Researcher: The target is a tail assembly chaperone, with this sequence: MAEFVLTASRFDFVVERDDKGHPIRVIKYRRGDAVTGLPDHQVSRLLAAGAIAPAAEVEEVVDAAQNIEQATAELADAQTDVEEARGDAATTVSELNTQLAEPARPKITATKKVWVEYAVARGWKAEDAEKLDKQELIEALA

The starting design is an 81-residue minibinder: SQQMKRTLATLDRDLNATMKAPKKPTTRAIKLLEANAKKSKGGKKRITLELLAKAKSFLAYVYALDKEVNAQILALKIALQ

Modelled complex:
């Protein structure tokens, strides 16, 4: 397999020239391309310039970058899910607390005094509730 | 009050599932970031350590939120008895 990978953005390697030195065959490399078949002095020069790197080192860097990207995406997704659950829980807890704060309807066997207290808890004026008998209170507070 | 008990039980179940879901992926992300931080130098290490700190803070937030909401659910369960 290729021993080197281009880390520079571009590299044009002239493979063949005519009798006057004009290029007649050029291999064009782009970042990430496998680089093979270069003369040793070109390899040495490109390594020293940081334009190519051993393929094994590039693979390690790419793997590390992919791992970081994956971790970032998983964290963002998880954060969204938890924030939605927090909102839903807060809404539900608030609704339940509101329902729990509602005064409990008395049993039909409870005294008129208890039914008057219930009417007042429901927002009635005490004098208005006292005017009704228990059966009338039960019906009005249905 | 049986309807309120059912609503609360549904919330308890749904919350447990939702808070549990991110724990494993976040823990895995922390381990990956720790491993990459050991291999990294310079600016890349700094960025990796920042992401690691954020992931750890998020995991702590999930556990704290889970505890807080479960306490509220427990209080409601007691009030409904």
């Amino acid at each position: 397999m290729a021993e080197f990978v281009l880390t520079a953005s571009r590299f044009d390697f002239v493979v063949e020239r005519d009798d006057k030195g004009h290029p007649i065959r050029v291999i064009k490399y782009r970042r990430g391309d496998a680089v093979t078949g270069l003369p040793d002095h070109q390899v040495s020069r490109l390594l020293a310039a940081g334009a190519i790197a051993p393929a094994a080192e590039v693979e390690e860097v790419v793997d590390a970058a992919q791992n970081i990207e994956q971790a970032t995406a998983e964290l963002a997704d998880a954060q969204t899910d938890v924030e939605e659950a927090r909102g839903d829980a807060a809404t539900t807890v608030s609704e339940l607390n509101t329902q729990l704060a509602e005064p409990a309807r008395p049993k039909i066997t409870a005294t008129k005094k208890v039914w008057v207290e219930y009417a007042v808890a429901r927002g009635w004026k005490a004098e208005d509730a006292e005017k009704l008998d228990k059966q009338e209170l039960i019906e009005a507070l249905a | 009050s049986q309807q309120m008990k059912r609503t609360l039980a549904t919330l308890d179940r749904d919350l447990n599932a939702t808070m549990k879901a991110p724990k494993k992926p976040t823990t895995r992300a922390i381990k990956l970031l720790e491993a990459n931080a050991k291999k990294s130098k310079g600016g890349k290490k700094r960025i990796t350590l920042e992401l690691l700190a954020k992931a750890k803070s998020f995991l702590a937030y999930v556990y704290a939120l889970d505890k807080e909401v479960n306490a509220q659910i427990l209080a409601l369960k007691i009030a409904l008895q």

Where does it sit on the target?

Modeller: Its two helices lie along a helical stretch of the target. Binder A29, L32 and L33 cover the end around target N67, I68 and A71. In the middle, binder M19, F58, Y61 and V62 gather around target V82. At the other end, binder M4, T7, L8 and L76 meet target L96. These structures are computed, and so is every change in binding we discuss; none of it comes from a laboratory measurement.

Researcher: The first candidate combines L11->R in binder helix 1 with F58->H in helix 2. How does it fare?

Modeller: The pair is predicted to be damaging. Binder L11 originally rests against target A89 and T92, while F58 covers target L75, A78, Q79 and V82. The variant has no reliable placement, so its contacts are unknown. Both swaps put polar groups on largely nonpolar surface, but this candidate alone cannot divide the blame.

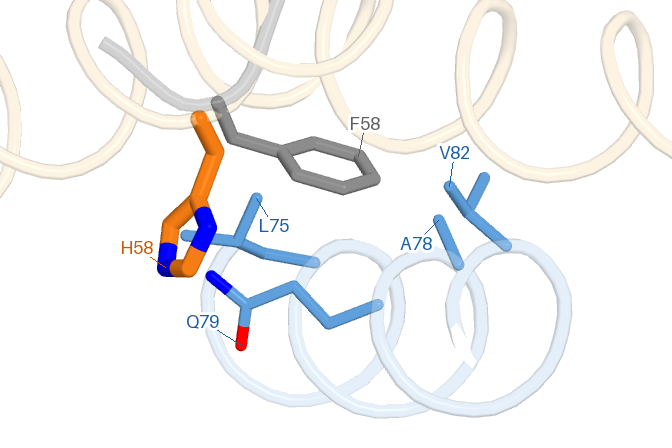
F58->H overlaid on the earlier pose, with the old side chain gray, the new one orange, and target L75, A78, Q79 and V82 blue. Each close-up shows one of several predicted models, with close polar atoms joined by dashes; the discussion ignores those that don't recur across predictions.

Researcher: Back on the starting design, what about A79->S in helix 2?

Modeller: That is expected to hurt. Binder A79 only grazes target L100, and the serine version cannot be positioned with confidence. So slight a contact hardly explains the result, though serine's weaker preference for helices may contribute.

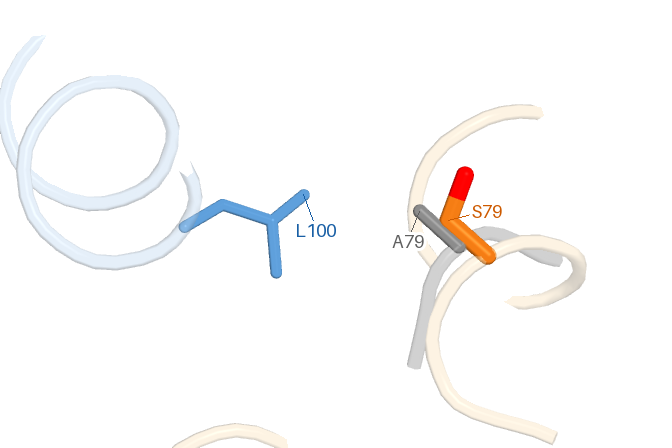
A79->S beside target L100, overlaid on the earlier pose.

Researcher: And F58->H by itself?

Modeller: It is predicted to be damaging even alone. Phenylalanine spreads a nonpolar ring across target L75, A78, Q79 and V82. Histidine is also aromatic, but smaller and more polar, so it probably pays more to leave water and covers the patch less well. That is an inference, since no dependable complex emerges.

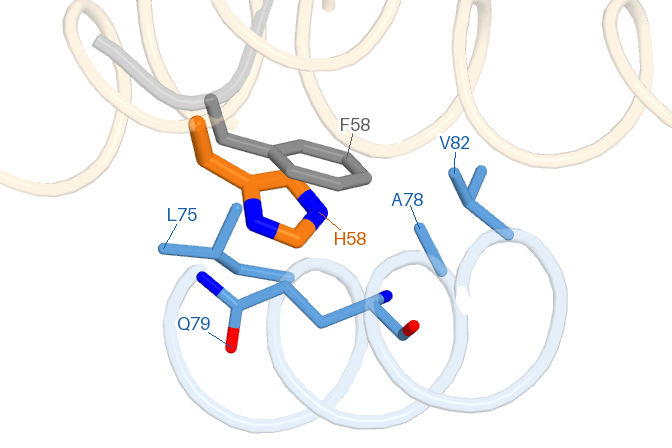
F58->H set into the earlier pose, facing target L75, A78, Q79 and V82.

Researcher: What does L11->V do to the starting design?

Modeller: It is expected to hurt. Binder L11 reaches target A89 and T92, whereas the valine variant's placement is uncertain. Valine keeps the nonpolar character, but it is shorter and branches next to the backbone, which helices dislike. Reach and shape seem to matter here.

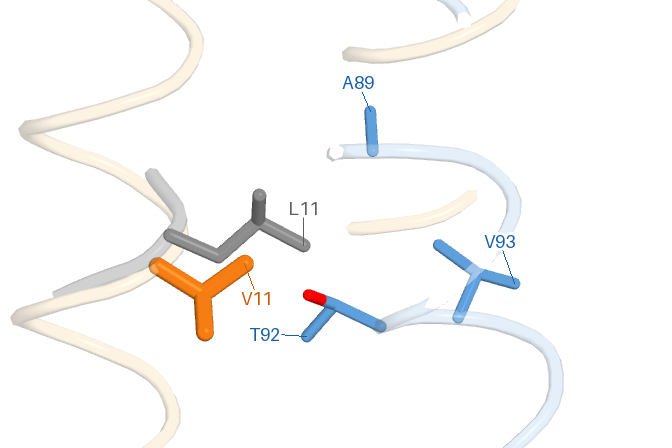
L11->V superimposed on the earlier pose near target A89, T92 and V93.

Researcher: Suppose L15->T in helix 1 comes with L76->S in helix 2.

Modeller: Together they are predicted to be damaging. Binder L15 has no consistent target partner in the starting design, while L76 lies against target V93 and L96. The new contacts cannot be read from this uncertain complex. Lost packing at binder position 76 is a plausible cause, but threonine could contribute too.

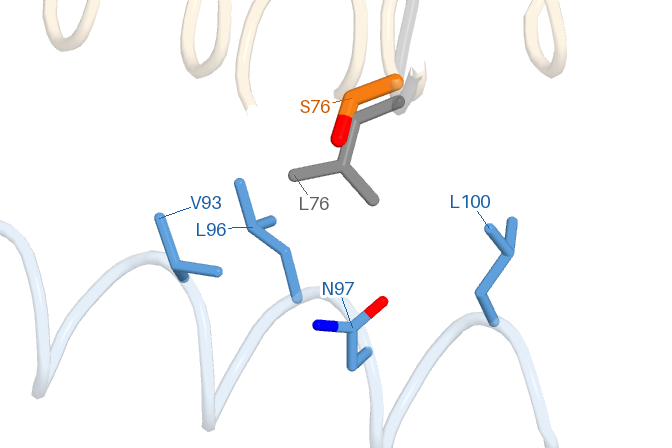
L76->S placed in the earlier pose among target V93, L96, N97 and L100.

Researcher: How does L76->M compare with the starting design?

Modeller: This swap is also expected to hurt. Leucine's fit against target V93 and L96 gives way to a complex too uncertain to interpret. Methionine is similar in size and hydrophobic, but its flexible, unbranched chain may reproduce that fit poorly.

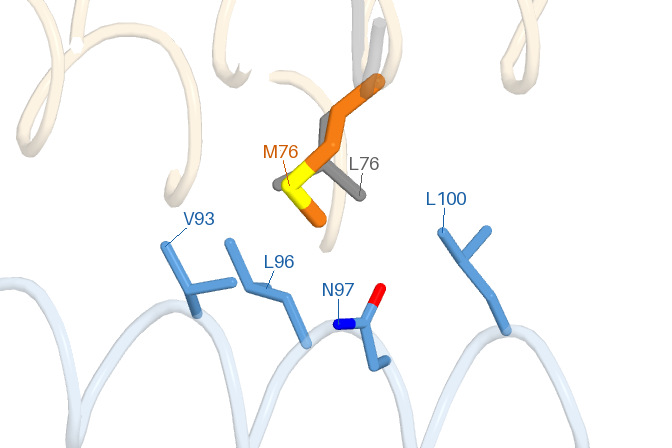
L76->M with target V93, L96, N97 and L100.

Researcher: What happens with Y61->D in helix 2?

Modeller: The prediction is that it is damaging. Binder Y61 leans on target V82 and hydrogen-bonds to target R86. Aspartate could in principle pair with that arginine, but no trustworthy arrangement appears. It probably lacks the reach and broad surface of the tyrosine ring.

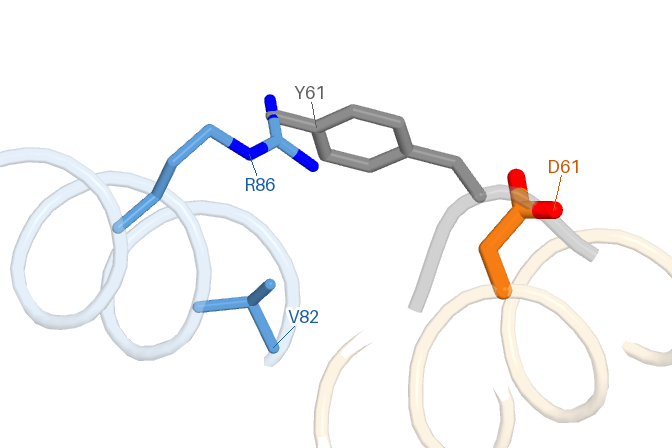
Y61->D near target V82 and R86.

Researcher: And L76->S with no other swap?

Modeller: It is predicted to be damaging, so the starting design remains the best design so far. Binder L76 covers target V93 and L96, and small, polar serine would likely leave them exposed, although the variant's position is unresolved. This swap needs no help from L15->T to set the design back.

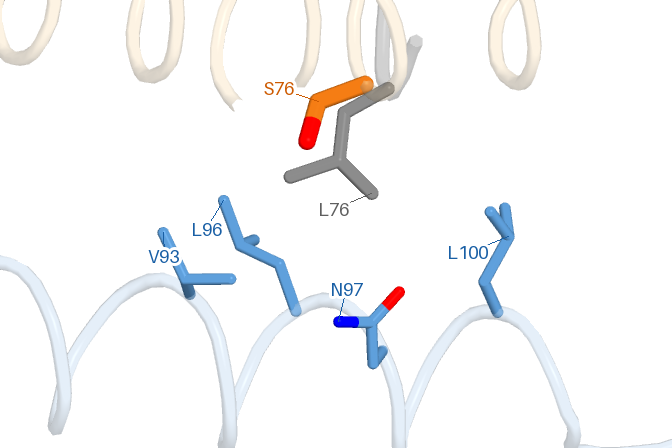
L76->S overlaid on the earlier pose beside target V93, L96, N97 and L100.

Researcher: What about A29->I in helix 1?

Modeller: That is predicted to be advantageous, and the candidate becomes the best design so far. Isoleucine meets target A71, as alanine does, but offers more nonpolar surface. Contacts also appear elsewhere: binder L15 settles against target A85 and A89, and binder L51 against target T72. The larger side chain may help seat both helices along the target.

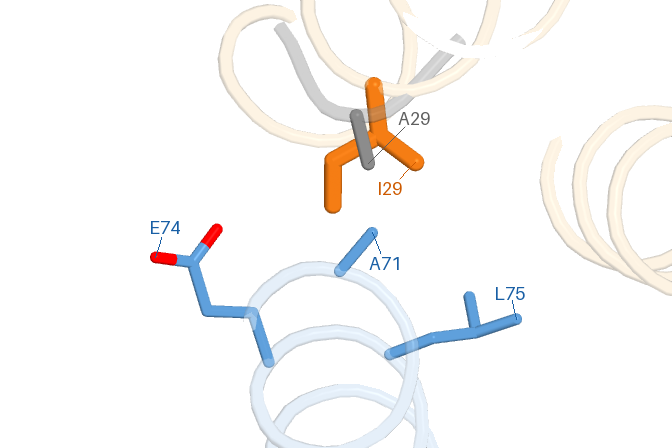
A29->I with target A71, E74 and L75.

Researcher: With A29->I carried forward, what does L65->D in helix 2 do?

Modeller: It is predicted to be tolerated, with no clear gain, so it is not kept. Binder L65 lies along target R86, which aspartate only brushes; no salt bridge appears despite the opposite charges. Meanwhile binder Y61, which engages target E83 in the best design so far, leaves it for target V82 and R86. That shift may offset the lost packing.

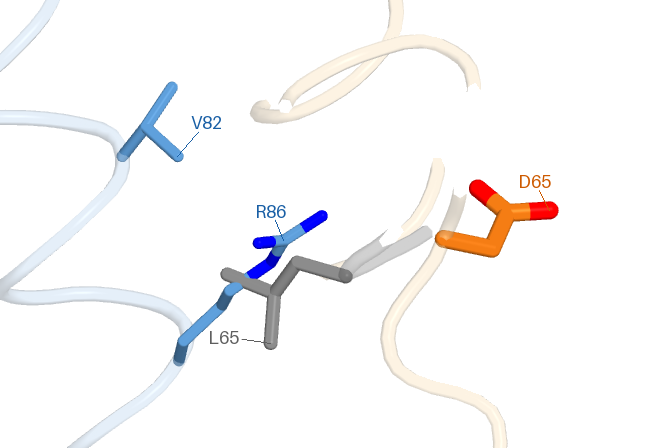
L65->D beside target V82 and R86.

Researcher: How does L11->N fare on the best design so far?

Modeller: It is expected to hurt. Binder L11 still sits against target A89 and T92, and the asparagine variant finds no convincing position. Asparagine is roughly leucine's size, but its amide needs hydrogen-bond partners. Taken with valine, this suggests the position needs both length and nonpolar character.

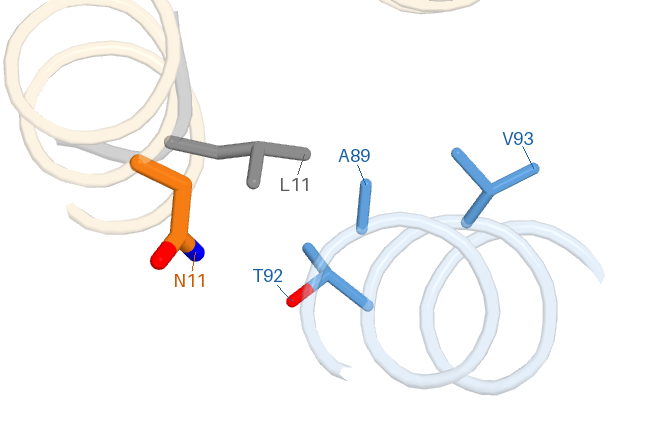
L11->N facing target A89, T92 and V93.

Researcher: And Y61->I?

Modeller: That swap is predicted to be damaging. Binder Y61 now both presses against target E83 and hydrogen-bonds to it. Isoleucine's contacts are uncertain, but its side chain cannot make that bond. Since aspartate also fares worse, tyrosine's combination of a long ring and a polar tip is probably what suits this spot.

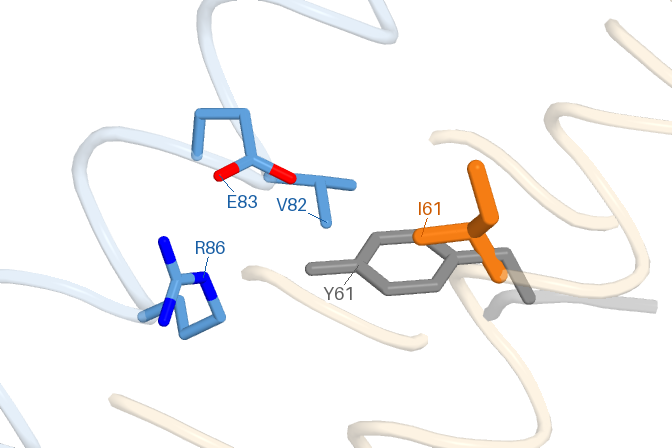
Y61->I superimposed on the earlier pose with target V82, E83 and R86.

Researcher: What is the outcome of L8->R in helix 1?

Modeller: It is expected to hurt badly. Binder L8 belongs to the cluster around target L96, and with arginine the binder has no reliable placement. A long, charged side chain would be costly to bury there and could disturb neighbouring contacts, which may explain the large setback.

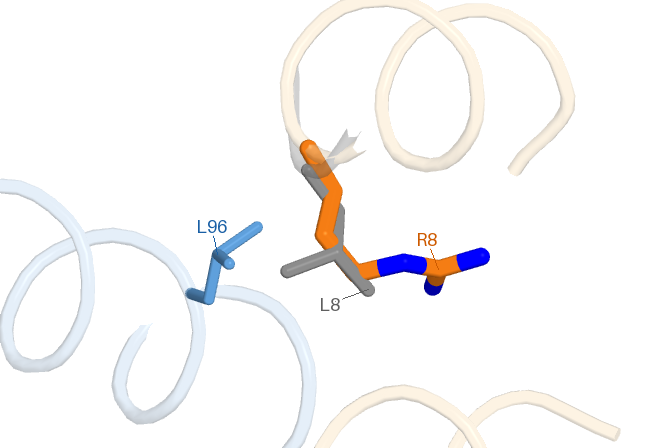
L8->R next to target L96.

Researcher: What about K44->I in helix 2?

Modeller: It is expected to help, giving a new best design so far. Binder K44 only skims target V61. Isoleucine's contacts are also light, but extend to target A64 and I68, a nonpolar patch that plausibly suits it better than a charge. In addition, binder I29 gains contact with target E74, binder L33 meets target A71, and binder N36 hydrogen-bonds to the backbone of target A64. The benefit may come from this whole end fitting more closely.

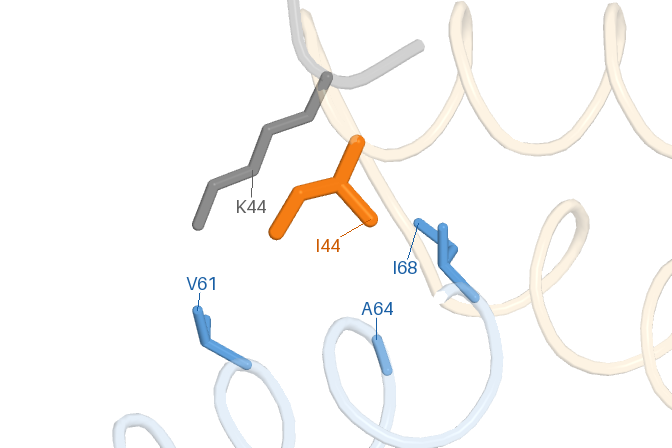
K44->I with target V61, A64 and I68.

Researcher: Keeping A29->I and K44->I, what does L51->I in helix 2 do?

Modeller: It is predicted to be damaging, so leucine stays. Binder L51 nestles among target I68, A71, T72 and L75. Isoleucine loses target A71 and keeps only glancing contact with the others. The two side chains have the same atoms, but moving the branch toward the backbone appears to spoil the fit.

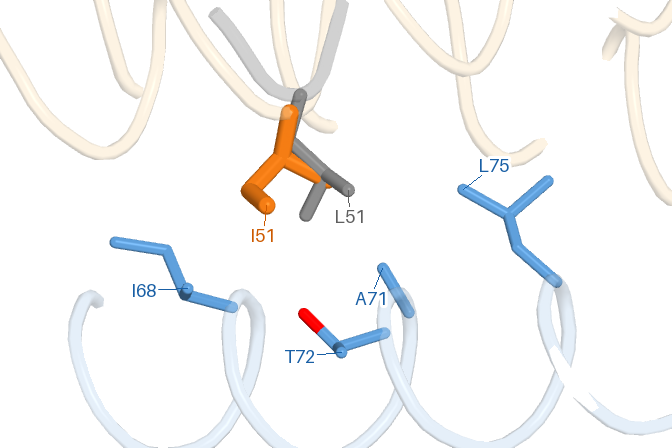
L51->I among target I68, A71, T72 and L75.

Researcher: How about L15->F in helix 1 together with I47->D in helix 2?

Modeller: The pair is predicted to be advantageous, and both swaps join the best design so far. Phenylalanine keeps leucine's partners, target A85 and A89, whose small side chains may leave room for a broad ring. Binder I47 rests on target I68, which aspartate hardly reaches. Elsewhere, binder T18 gains contact with target D81, and binder Y61 and V62 with target V82. Better packing in the middle may outweigh the local loss, but neither swap appears alone, so neither can take the credit.

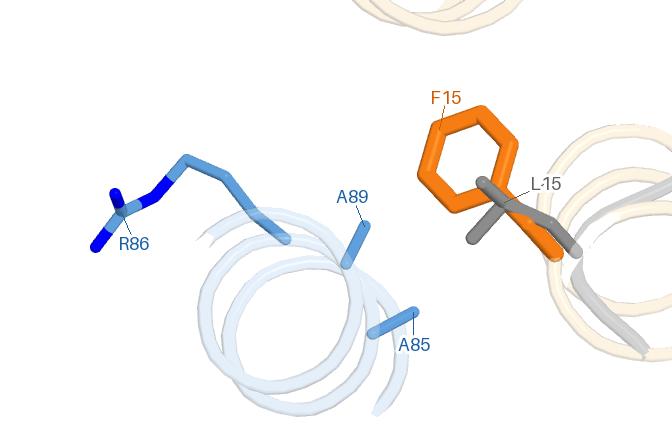
L15->F facing target A85, R86 and A89.

Researcher: On that design, what do R28->K and N36->Q in helix 1 do?

Modeller: They are predicted to be tolerated, leaving the design about level, and are not carried forward. Binder R28 forms a salt bridge with target E74, whereas lysine has no lasting target contact. Glutamine preserves what binder N36 does, touching target A64 and hydrogen-bonding to its backbone and to target N67. Binder I29 gains contact with target A71, and binder I44 with target A65. Either the salt bridge contributes little or the other changes compensate.

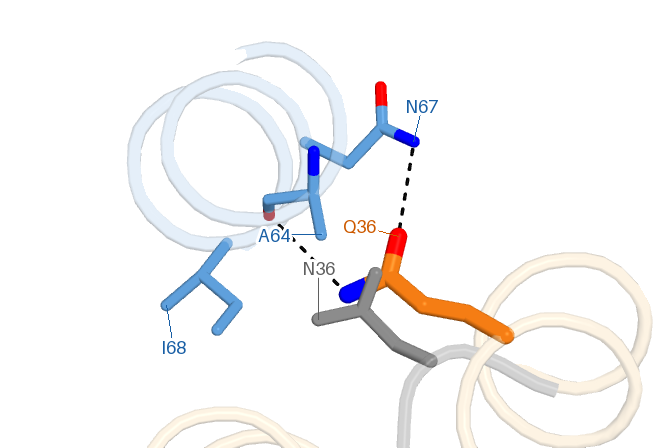
N36->Q near target A64, N67 and I68.

Researcher: Which design is the best overall?

Modeller: The one carrying L15->F, A29->I, K44->I and I47->D. Its predicted binding is far better than that of the starting design, and its interface is modelled with confidence.

Its sequence is: SQQMKRTLATLDRDFNATMKAPKKPTTRIIKLLEANAKKSKGGIKRDTLELLAKAKSFLAYVYALDKEVNAQILALKIALQ

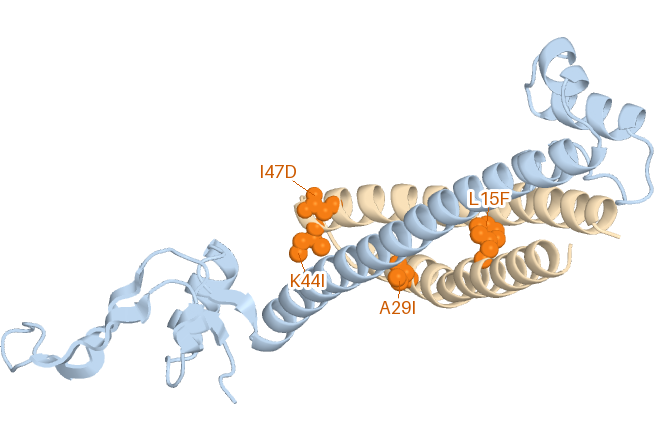
The whole final complex, with the target pale blue, the binder pale orange, and side chains that differ from the start as orange spheres.

Researcher: So what does this target want from a binder?

Modeller: The predictions favor a long, mostly nonpolar face with closely matched shapes. At one end, they favor leucine at binder positions 8, 11 and 76, against target A89, T92, V93 and L96. In the middle, they favor aromatic rings: binder F58 over target A78, Q79 and V82, and binder Y61 against target V82 with a hydrogen bond to target E83. Binder F15 fits over target A85 and A89, though it is favored only as a pair with D47. At the other end, they favor isoleucine at binder position 29, by target E74 and L75, and at position 44, by target V61, with binder L51 filling the space among target I68, A71, T72 and L75.

Researcher: And what should a design avoid?

Modeller: The predictions argue against charged or polar replacements for binder L8, L11, F58 and L76, above all arginine at position 8, and against serine at position 79. They also disfavor losing the ring at binder position 61. Staying hydrophobic is not enough, since L11->V, L51->I and L76->M are all expected to hurt. There appears to be more freedom at binder position 65, and for the conservative pair of swaps at 28 and 36.